# Side-chain chemistry at a nanobody interface with ribonuclease VapC

The site considered here, on the bacterial ribonuclease VapC, mixes nonpolar side chains with charged residues and exposed backbone, spread over helices and loops. A nanobody must cover the nonpolar surface while compensating the polar groups that it deprives of water. All structures below are computer models, and the effects on binding are predictions from scoring their interfaces, not measurements.

Target sequence: MYLLDTNVISETRQANRADGNVRAWLNTIDPAEMYTSAIVMMELERGVLGMERKDGQQGGILRRWLEEVVKPTFKDRILPIDETTAEICARLHIPDKSPENDAWIAATAKQHGLTLATRNIKDFDHSGVKLINPFETV

Starting nanobody: DVQLVESGGGLVQPGGSLRLSCAASGFALSDYSTGWFRQAPGKEREFIGAISQGDDSTFYAVSVKGRFTISRDNSKNTLYLQMNSLRPEDTAVYYCAAANLPFENEKWYKYWGQGTLVTVSS

This is the structural model for those sequences.
Amino acid sequence: MYLLDTNVISETRQANRADGNVRAWLNTIDPAEMYTSAIVMMELERGVLGMERKDGQQGGILRRWLEEVVKPTFKDRILPIDETTAEICARLHIPDKSPENDAWIAATAKQHGLTLATRNIKDFDHSGVKLINPFETV
Amino acid sequence: DVQLVESGGGLVQPGGSLRLSCAASGFALSDYSTGWFRQAPGKEREFIGAISQGDDSTFYAVSVKGRFTISRDNSKNTLYLQMNSLRPEDTAVYYCAAANLPFENEKWYKYWGQGTLVTVSS
């Protein structure tokens, strides 16, 4: 079972233009086995809000995608932060502080025993979380 | 409620053409990605192609690329499959389907039609 990072979810927006390895990987996955995190949803929302301010037409397209595609796809599978998440996340900042959002995402994946799917393996390889890069041949 | 109904199936000669229609009711096709699958007797259901929600971009299975074209008429709430250069191996029951994300795995598709038979034979 997988936790999808922001960049993997964003790749699905234009399915016909999605990376061939990402498409092949998603075609092997049961959508009921896909999770994401509240932090990933915040990053997606932040990106949509930023685009709505910059370009109303493109912002509207992204808003529809987030509300009508992403949220229904992950309904009941958007994992929250709780005290257990916080304890795991804190350990990822010792001895060296990690980027905050990445640490929370990795901690969520570790808490639930999920494999984190991300393009940016290097951002997480010190966290001890199970990783897959769907943009690479697997 | 929500319904997809395929039509336009029938008998056609090899090398011929056929256009299938899929009428949607109870929802707007523009709110979903939609696509076509087929199932030949004794075989697993096979993805043919899909048209993405929003931007109407299309993609196709290798087996039909260049011969089949998917289109959508939102004013008629209808999905189409234009099939050209038909071969006997295209004989199957053809299904239309709708999903939030139009991947090739049928588990991604939420709504399904009952199918229309296409027979390609001399």
């Amino acid at each position: 079972m997988y936790l999808l990072d922001t960049n993997v979810i964003s790749e699905t927006r234009q399915a016909n233009r999605a990376d061939g390895n990402v498409r092949a990987w998603l075609n092997t996955i049961d959508p009921a086995e896909m999770y994401t995190s509240a932090i990933v949803m915040m990053e997606l929302e932040r990106g949509v809000l930023g685009m709505e301010r910059k370009d109303g037409q493109q912002g509207g397209i992204l808003r529809r995608w987030l509300e009508e595609v992403v949220k229904p796809t992950f309904k009941d599978r958007i994992l929250p932060i709780d005290e257990t998440t916080a304890e795991i996340c804190a350990r990822l900042h010792i001895p060296d502080k990690s980027p905050e959002n990445d640490a929370w995402i990795a901690a969520t994946a570790k808490q639930h025993g999920l494999t984190l799917a991300t393009r940016n393996i290097k951002d997480f390889d010190h966290s001890g979380v199970k990783l897959i890069n769907p943009f690479e041949t697997v | 409620d929500v319904q997809l109904v395929e039509s336009g199936g029938g008998l056609v000669q090899p090398g011929g053409s056929l256009r299938l229609s899929c009428a949607a009711s109870g929802f707007a096709l523009s709110d979903y990605s939609t696509g076509w699958f087929r199932q030949a007797p004794g075989k697993e259901r096979e993805f043919i192609g899909a048209i993405s929600q929003g931007d109407d971009s299309t993609f196709y299975a290798v087996s039909v690329k260049g011969r089949f074209t998917i289109s959508r008429d939102n004013s008629k709430n209808t999905l189409y499959l234009q099939m050209n250069s038909l071969r006997p191996e295209d004989t199957a029951v053809y299904y239309c389907a709708a999903a939030n994300l139009p991947f090739e795995n049928e588990k991604w598709y939420k709504y399904w039609g009952q199918g229309t038979l296409v027979t390609v034979s001399s």

Numbering is sequential along each chain and follows no antibody scheme. The starting nanobody engages mainly through CDR3: its L101, P102 and F103 rest against target V69, A15 and L26, respectively. Binder E104 and N105 hydrogen-bond to target N27, K107 forms a salt bridge with target D30, and W108 lies against target L26, P31 and M34. In CDR2, S57 and F59 meet target N16, with F59 also reaching R23. Each design mutates the current lead, initially this nanobody.

## The CDR3 contact surface

The W108E design is expected to be a weaker binder than the start. Tryptophan covers target L26, P31 and M34 and hydrogen-bonds to the backbone of L26 and I29. With glutamate, no reliable binding arrangement emerges, probably because a charged group is a poor cover for this nonpolar patch.

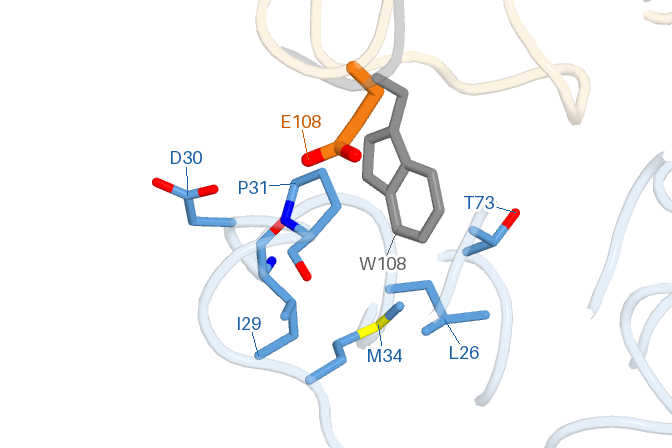
W108E overlaid on the earlier pose, with the old side chain gray, the new one orange, and target residues including L26, P31 and M34 blue. Each close-up shows one of several predicted models, with close polar atoms joined by dashes; only those that persist from model to model count as bonds in the text.

N100H, near the beginning of CDR3, is predicted to be helpful and gives the new lead. Asparagine only grazes target E68, V69 and P72, whereas histidine hydrogen-bonds to the E68 backbone and rests against P72. Neighboring L101 also gains contact with target T12. The larger ring seems to close a gap while remaining polar enough to bond.

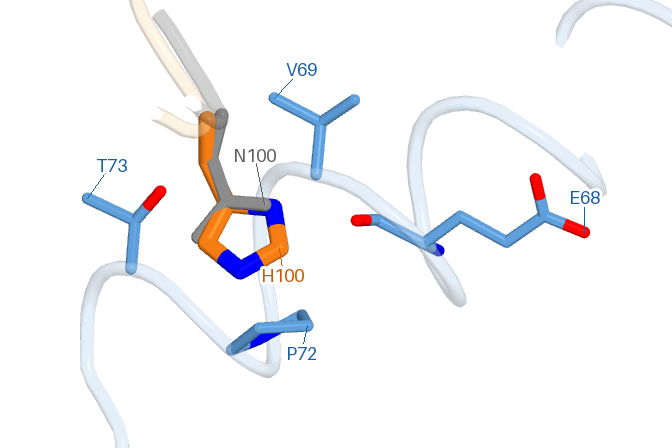
N100H beside target E68, V69, P72 and T73.

W108T is expected to reduce affinity sharply. In the current lead, tryptophan bonds to the target's L26 backbone and covers L26, P31 and M34; the threonine design cannot be placed with confidence. Its short, branched side chain presumably cannot span the patch.

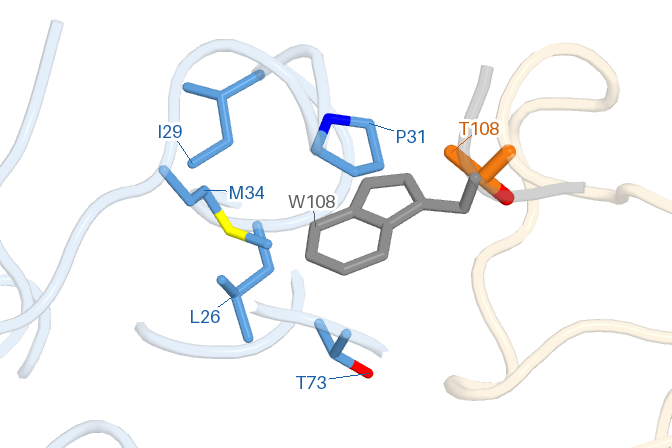
W108T with target L26, P31 and M34.

With F103M, in the middle of CDR3, the nanobody is expected to be a stronger binder, and the mutation is kept. Both side chains contact target R23 and L26, but methionine exchanges T12 for N27, while binder L101 loses contact with target V69. A flexible nonpolar chain may follow this helical surface better than a rigid ring.

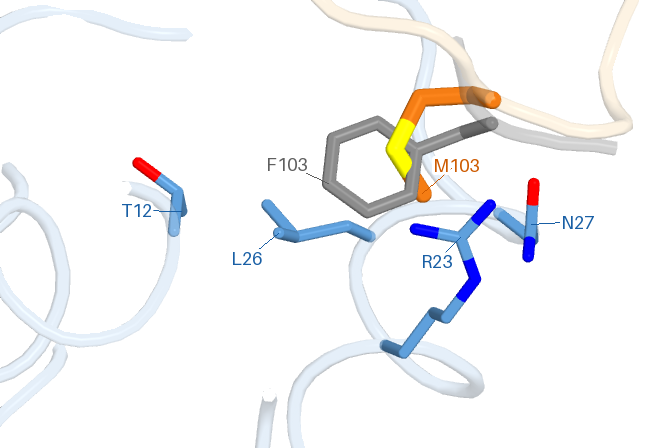
F103M among target T12, R23, L26 and N27.

W108Y is expected to enhance affinity and joins N100H/F103M in the lead. Tyrosine keeps the backbone hydrogen bond to target L26 and the packing against L26 and P31, but gives up I29 and M34. Elsewhere, binder L101 trades target T12 for V69 and T73, and K107 gains target P31. The smaller aromatic group may let the whole loop settle more favorably.

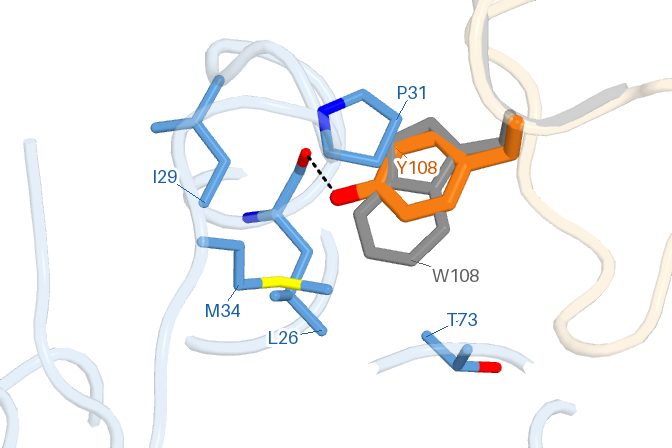
W108Y near target L26, I29, P31 and M34.

## The nonpolar center of CDR3

L101E is predicted to be very harmful. Leucine lies against target V69 and T73, and its replacement leaves no dependable model of the complex. A likely reason is the cost of stripping water from a carboxylate next to residues that offer no positive charge.

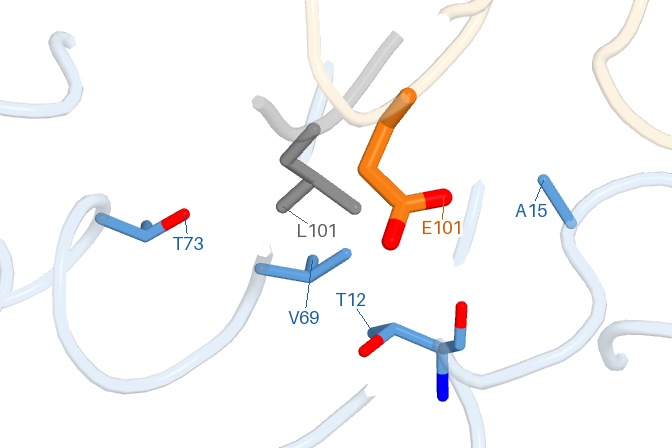
L101E with target T12, A15, V69 and T73.

The M103W design is expected to be a much weaker binder. Tryptophan retains target R23 and L26 and reaches T12 and A18, but leaves N27. Binder F59 gains target A15 and N16, while K107 no longer lies against target D30. The bulky indole may shift the loop, so that added contacts do not amount to a better fit.

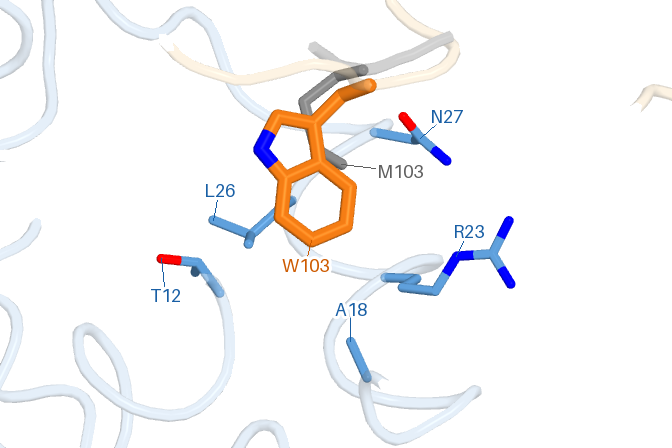
M103W among target T12, A18, R23, L26 and N27.

L101F is expected to reduce affinity. The side chain remains nonpolar, yet it contacts target T12 and L26 in place of V69 and T73. Together with the glutamate result, this suggests that the position depends on leucine's shape as well as its hydrophobicity.

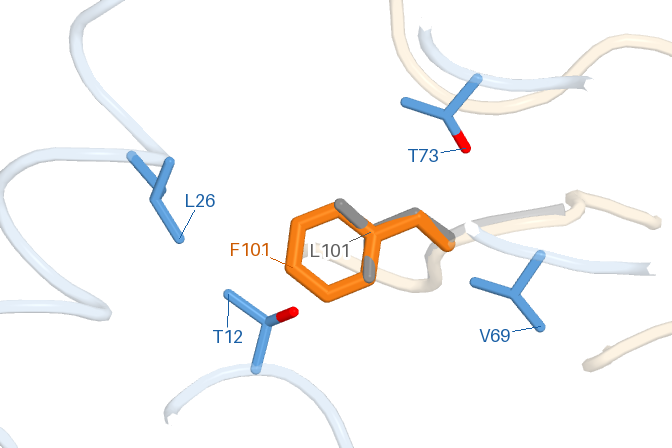
L101F with target T12, L26, V69 and T73.

M103E is predicted to be severely harmful. Methionine's contacts with target R23, L26 and N27 give way to a complex too uncertain to interpret. Although R23 could in principle pair with glutamate, placing a charge beside L26 probably costs more than such a pair would return.

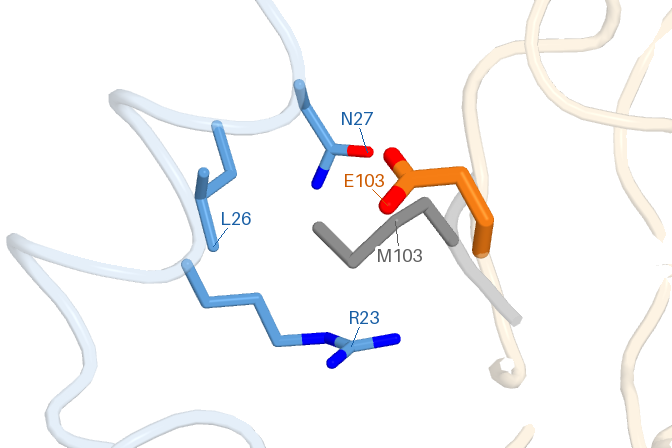
M103E overlaid on the earlier pose, beside target R23, L26 and N27.

## The target's R23–P31 segment and E68 edge

Further along CDR3, N105R is expected to reduce affinity greatly. Asparagine lies against target N27 and hydrogen-bonds to the backbone of N27 and I29. Arginine keeps the bond from its own main chain to N27, but otherwise shifts to bonding with the T28 backbone and touching I29. Binder M103 and K107 lose their packing against target N27 and D30, respectively, suggesting that the long side chain disturbs its neighbors.

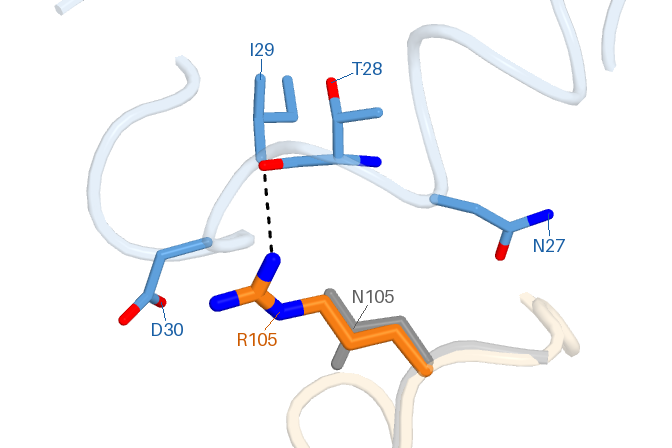
N105R along target N27, T28, I29 and D30.

In CDR1, D31H is predicted to be harmless but no improvement, so the lead is unchanged. Aspartate sits near the like charge of target E68, and histidine replaces that pairing with a direct contact. The change looks chemically favorable, and the contacts do not explain the lack of benefit, unless the lost packing between binder S57 and target N16 offsets it.

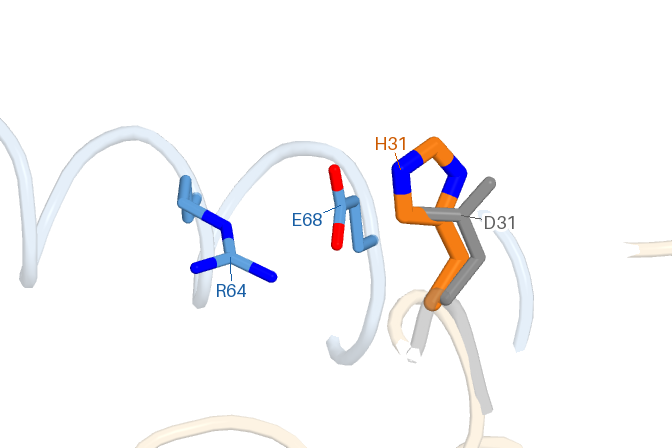
D31H near target R64 and E68.

M103F restores the starting residue and is expected to give a weaker binder. Phenylalanine holds target R23 and L26 but contacts A15 instead of N27. Binder P102 also gains A15, while S57 loses its packing against target N16. The preference for methionine thus persists with tyrosine at binder position 108.

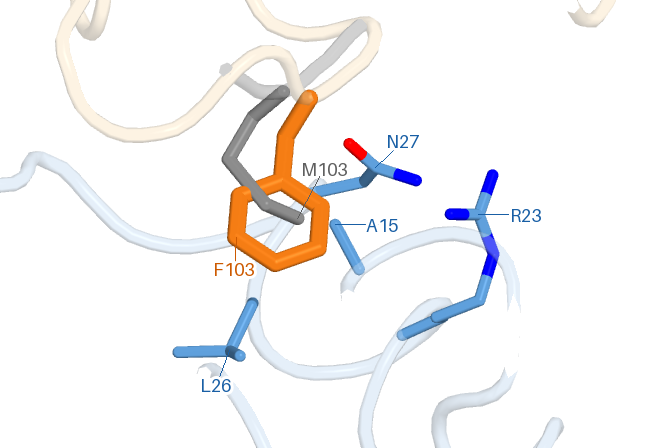
M103F with target A15, R23, L26 and N27.

Y108T is predicted to be highly harmful. Tyrosine covers target L26 and P31 and bonds to the L26 backbone, whereas the threonine design has no trustworthy bound geometry. A hydroxyl group apparently achieves little here without the reach and surface of a ring.

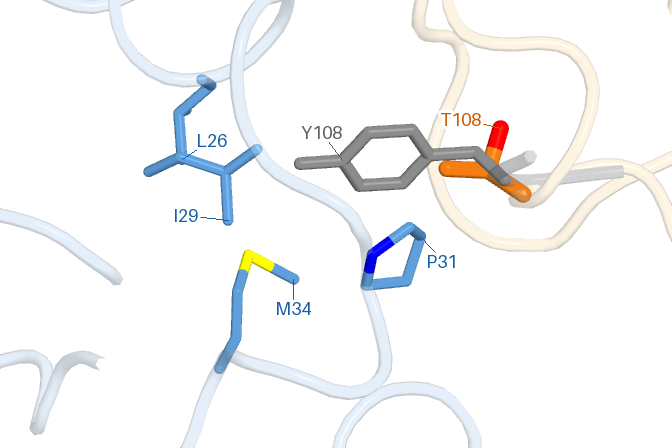
Y108T beside target L26, I29, P31 and M34.

The N105K design is expected to be a weaker binder. Lysine preserves much of asparagine's arrangement, including the bond to the target's I29 backbone, and adds packing against I29. However, the side-chain bond to the N27 backbone disappears, as does the packing of binder K107 against target D30. As with arginine, a long cationic chain seems less suitable than a compact amide.

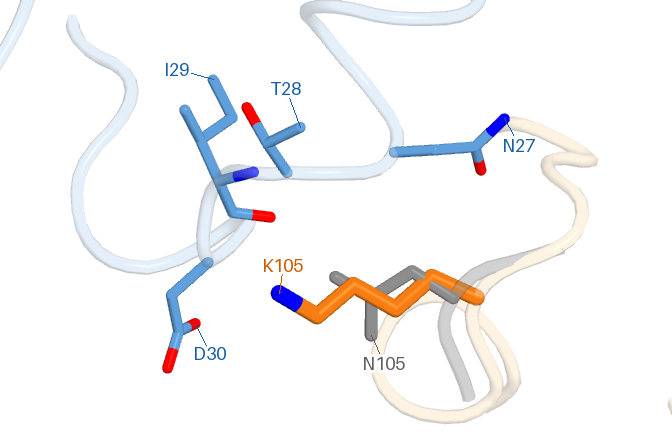
N105K along target N27, T28, I29 and D30.

Y108R is expected to reduce affinity by a wide margin. No convincing placement is found once tyrosine's contacts with target L26 and P31 are removed. Arginine has length and hydrogen-bond donors, so the missing property is probably a broad, uncharged aromatic face.

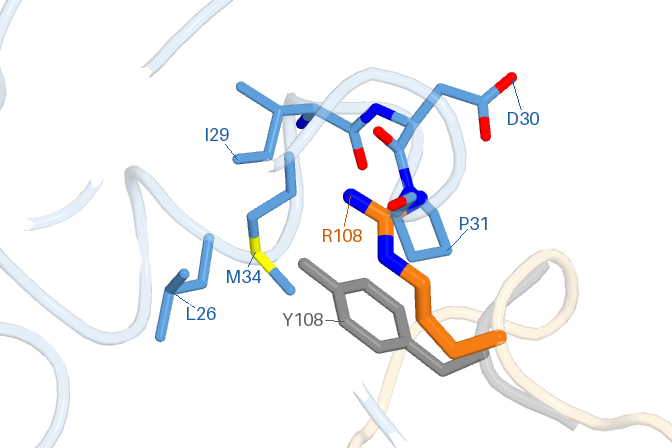
Y108R overlaid on the earlier pose, near target L26, D30, P31 and M34.

## The target's R64–V69 face and neighboring contacts

G54I, in CDR2, is expected to enhance affinity and is carried forward. Glycine makes no consistent contact, while isoleucine lies against target R64, W65 and V69 and bonds to R64 through its main chain. Binder Q53 also gains a main-chain bond to R64, and F59 and L101 reach target A15 and T12, respectively. Covering more of this helix appears to outweigh the loss of S57's hydrogen bond and packing with target N16.

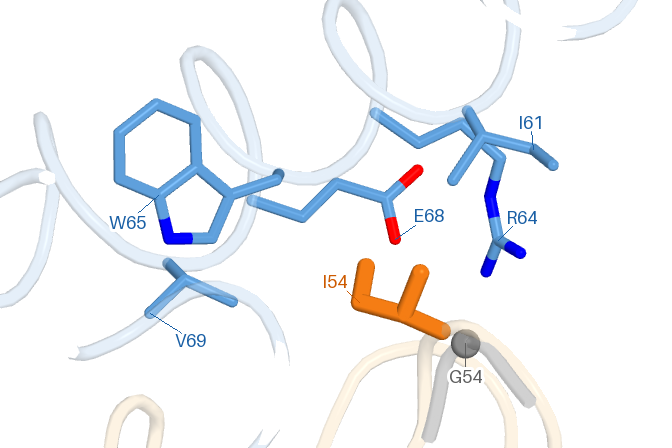
G54I with target I61, R64, W65, E68 and V69.

Against this lead, M103Q is predicted to be harmful. Glutamine resembles methionine in length, but keeps only target L26, losing R23 and N27. Binder F59 also loses contact with R23, and the main-chain bonds from P102 to R23 and from N105 to N27 disappear. Flexibility alone seems insufficient when the side chain ends in a polar group.

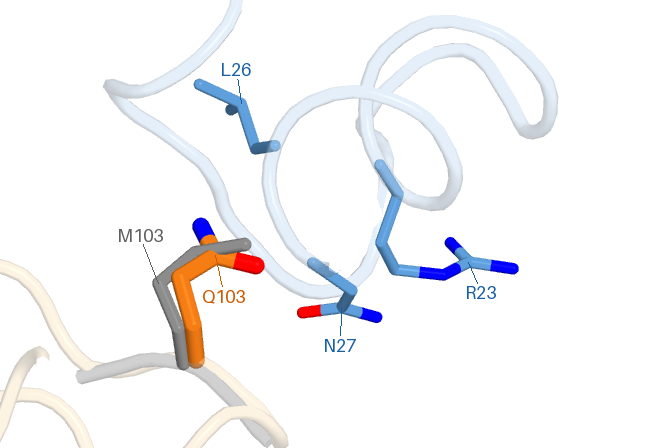
M103Q beside target R23, L26 and N27.

D31S is expected to leave affinity essentially unchanged and is not retained. Neither aspartate nor serine makes a persistent target contact in this background, consistent with a peripheral role for this CDR1 position.

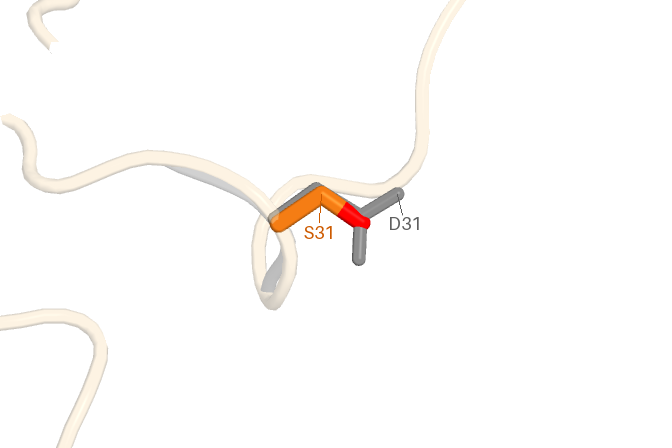
D31S, with no target residue close enough to be drawn.

## The assembled interface

The best design overall carries G54I/N100H/F103M/W108Y. It is expected to be a much stronger binder than the start, and its interface is modelled with confidence.

Final nanobody: DVQLVESGGGLVQPGGSLRLSCAASGFALSDYSTGWFRQAPGKEREFIGAISQIDDSTFYAVSVKGRFTISRDNSKNTLYLQMNSLRPEDTAVYYCAAAHLPMENEKYYKYWGQGTLVTVSS

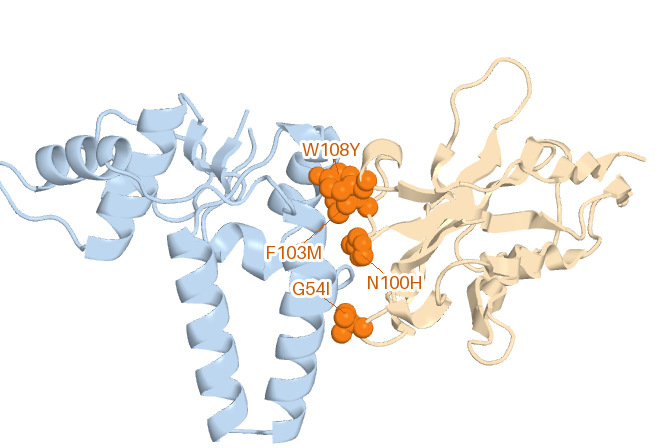
The final complex, with the target pale blue, the binder pale orange and the side chains that differ from the start as orange spheres.

The predictions favor an interface carried by CDR3 and extended by CDR2. Its nonpolar positions have distinct preferences: leucine at 101 against target T12, V69 and T73; flexible methionine at 103 along target R23, L26 and N27; and a hydrogen-bonding aromatic at 108 over target L26 and P31, with tyrosine ahead of tryptophan. Isoleucine at 54 adds coverage of target R64, W65 and V69.

Around these, the favored design uses histidine at 100 and compact asparagine at 105 to bond with the target backbone. It also retains the salt bridge from K107 to target D30, although no mutation tests that residue directly. Binder position 31 appears tolerant. The predictions argue against charge at 101, 103 or 108, aromatic bulk at 101 or 103, a polar amide at 103, a short side chain at 108, and long basic residues at 105.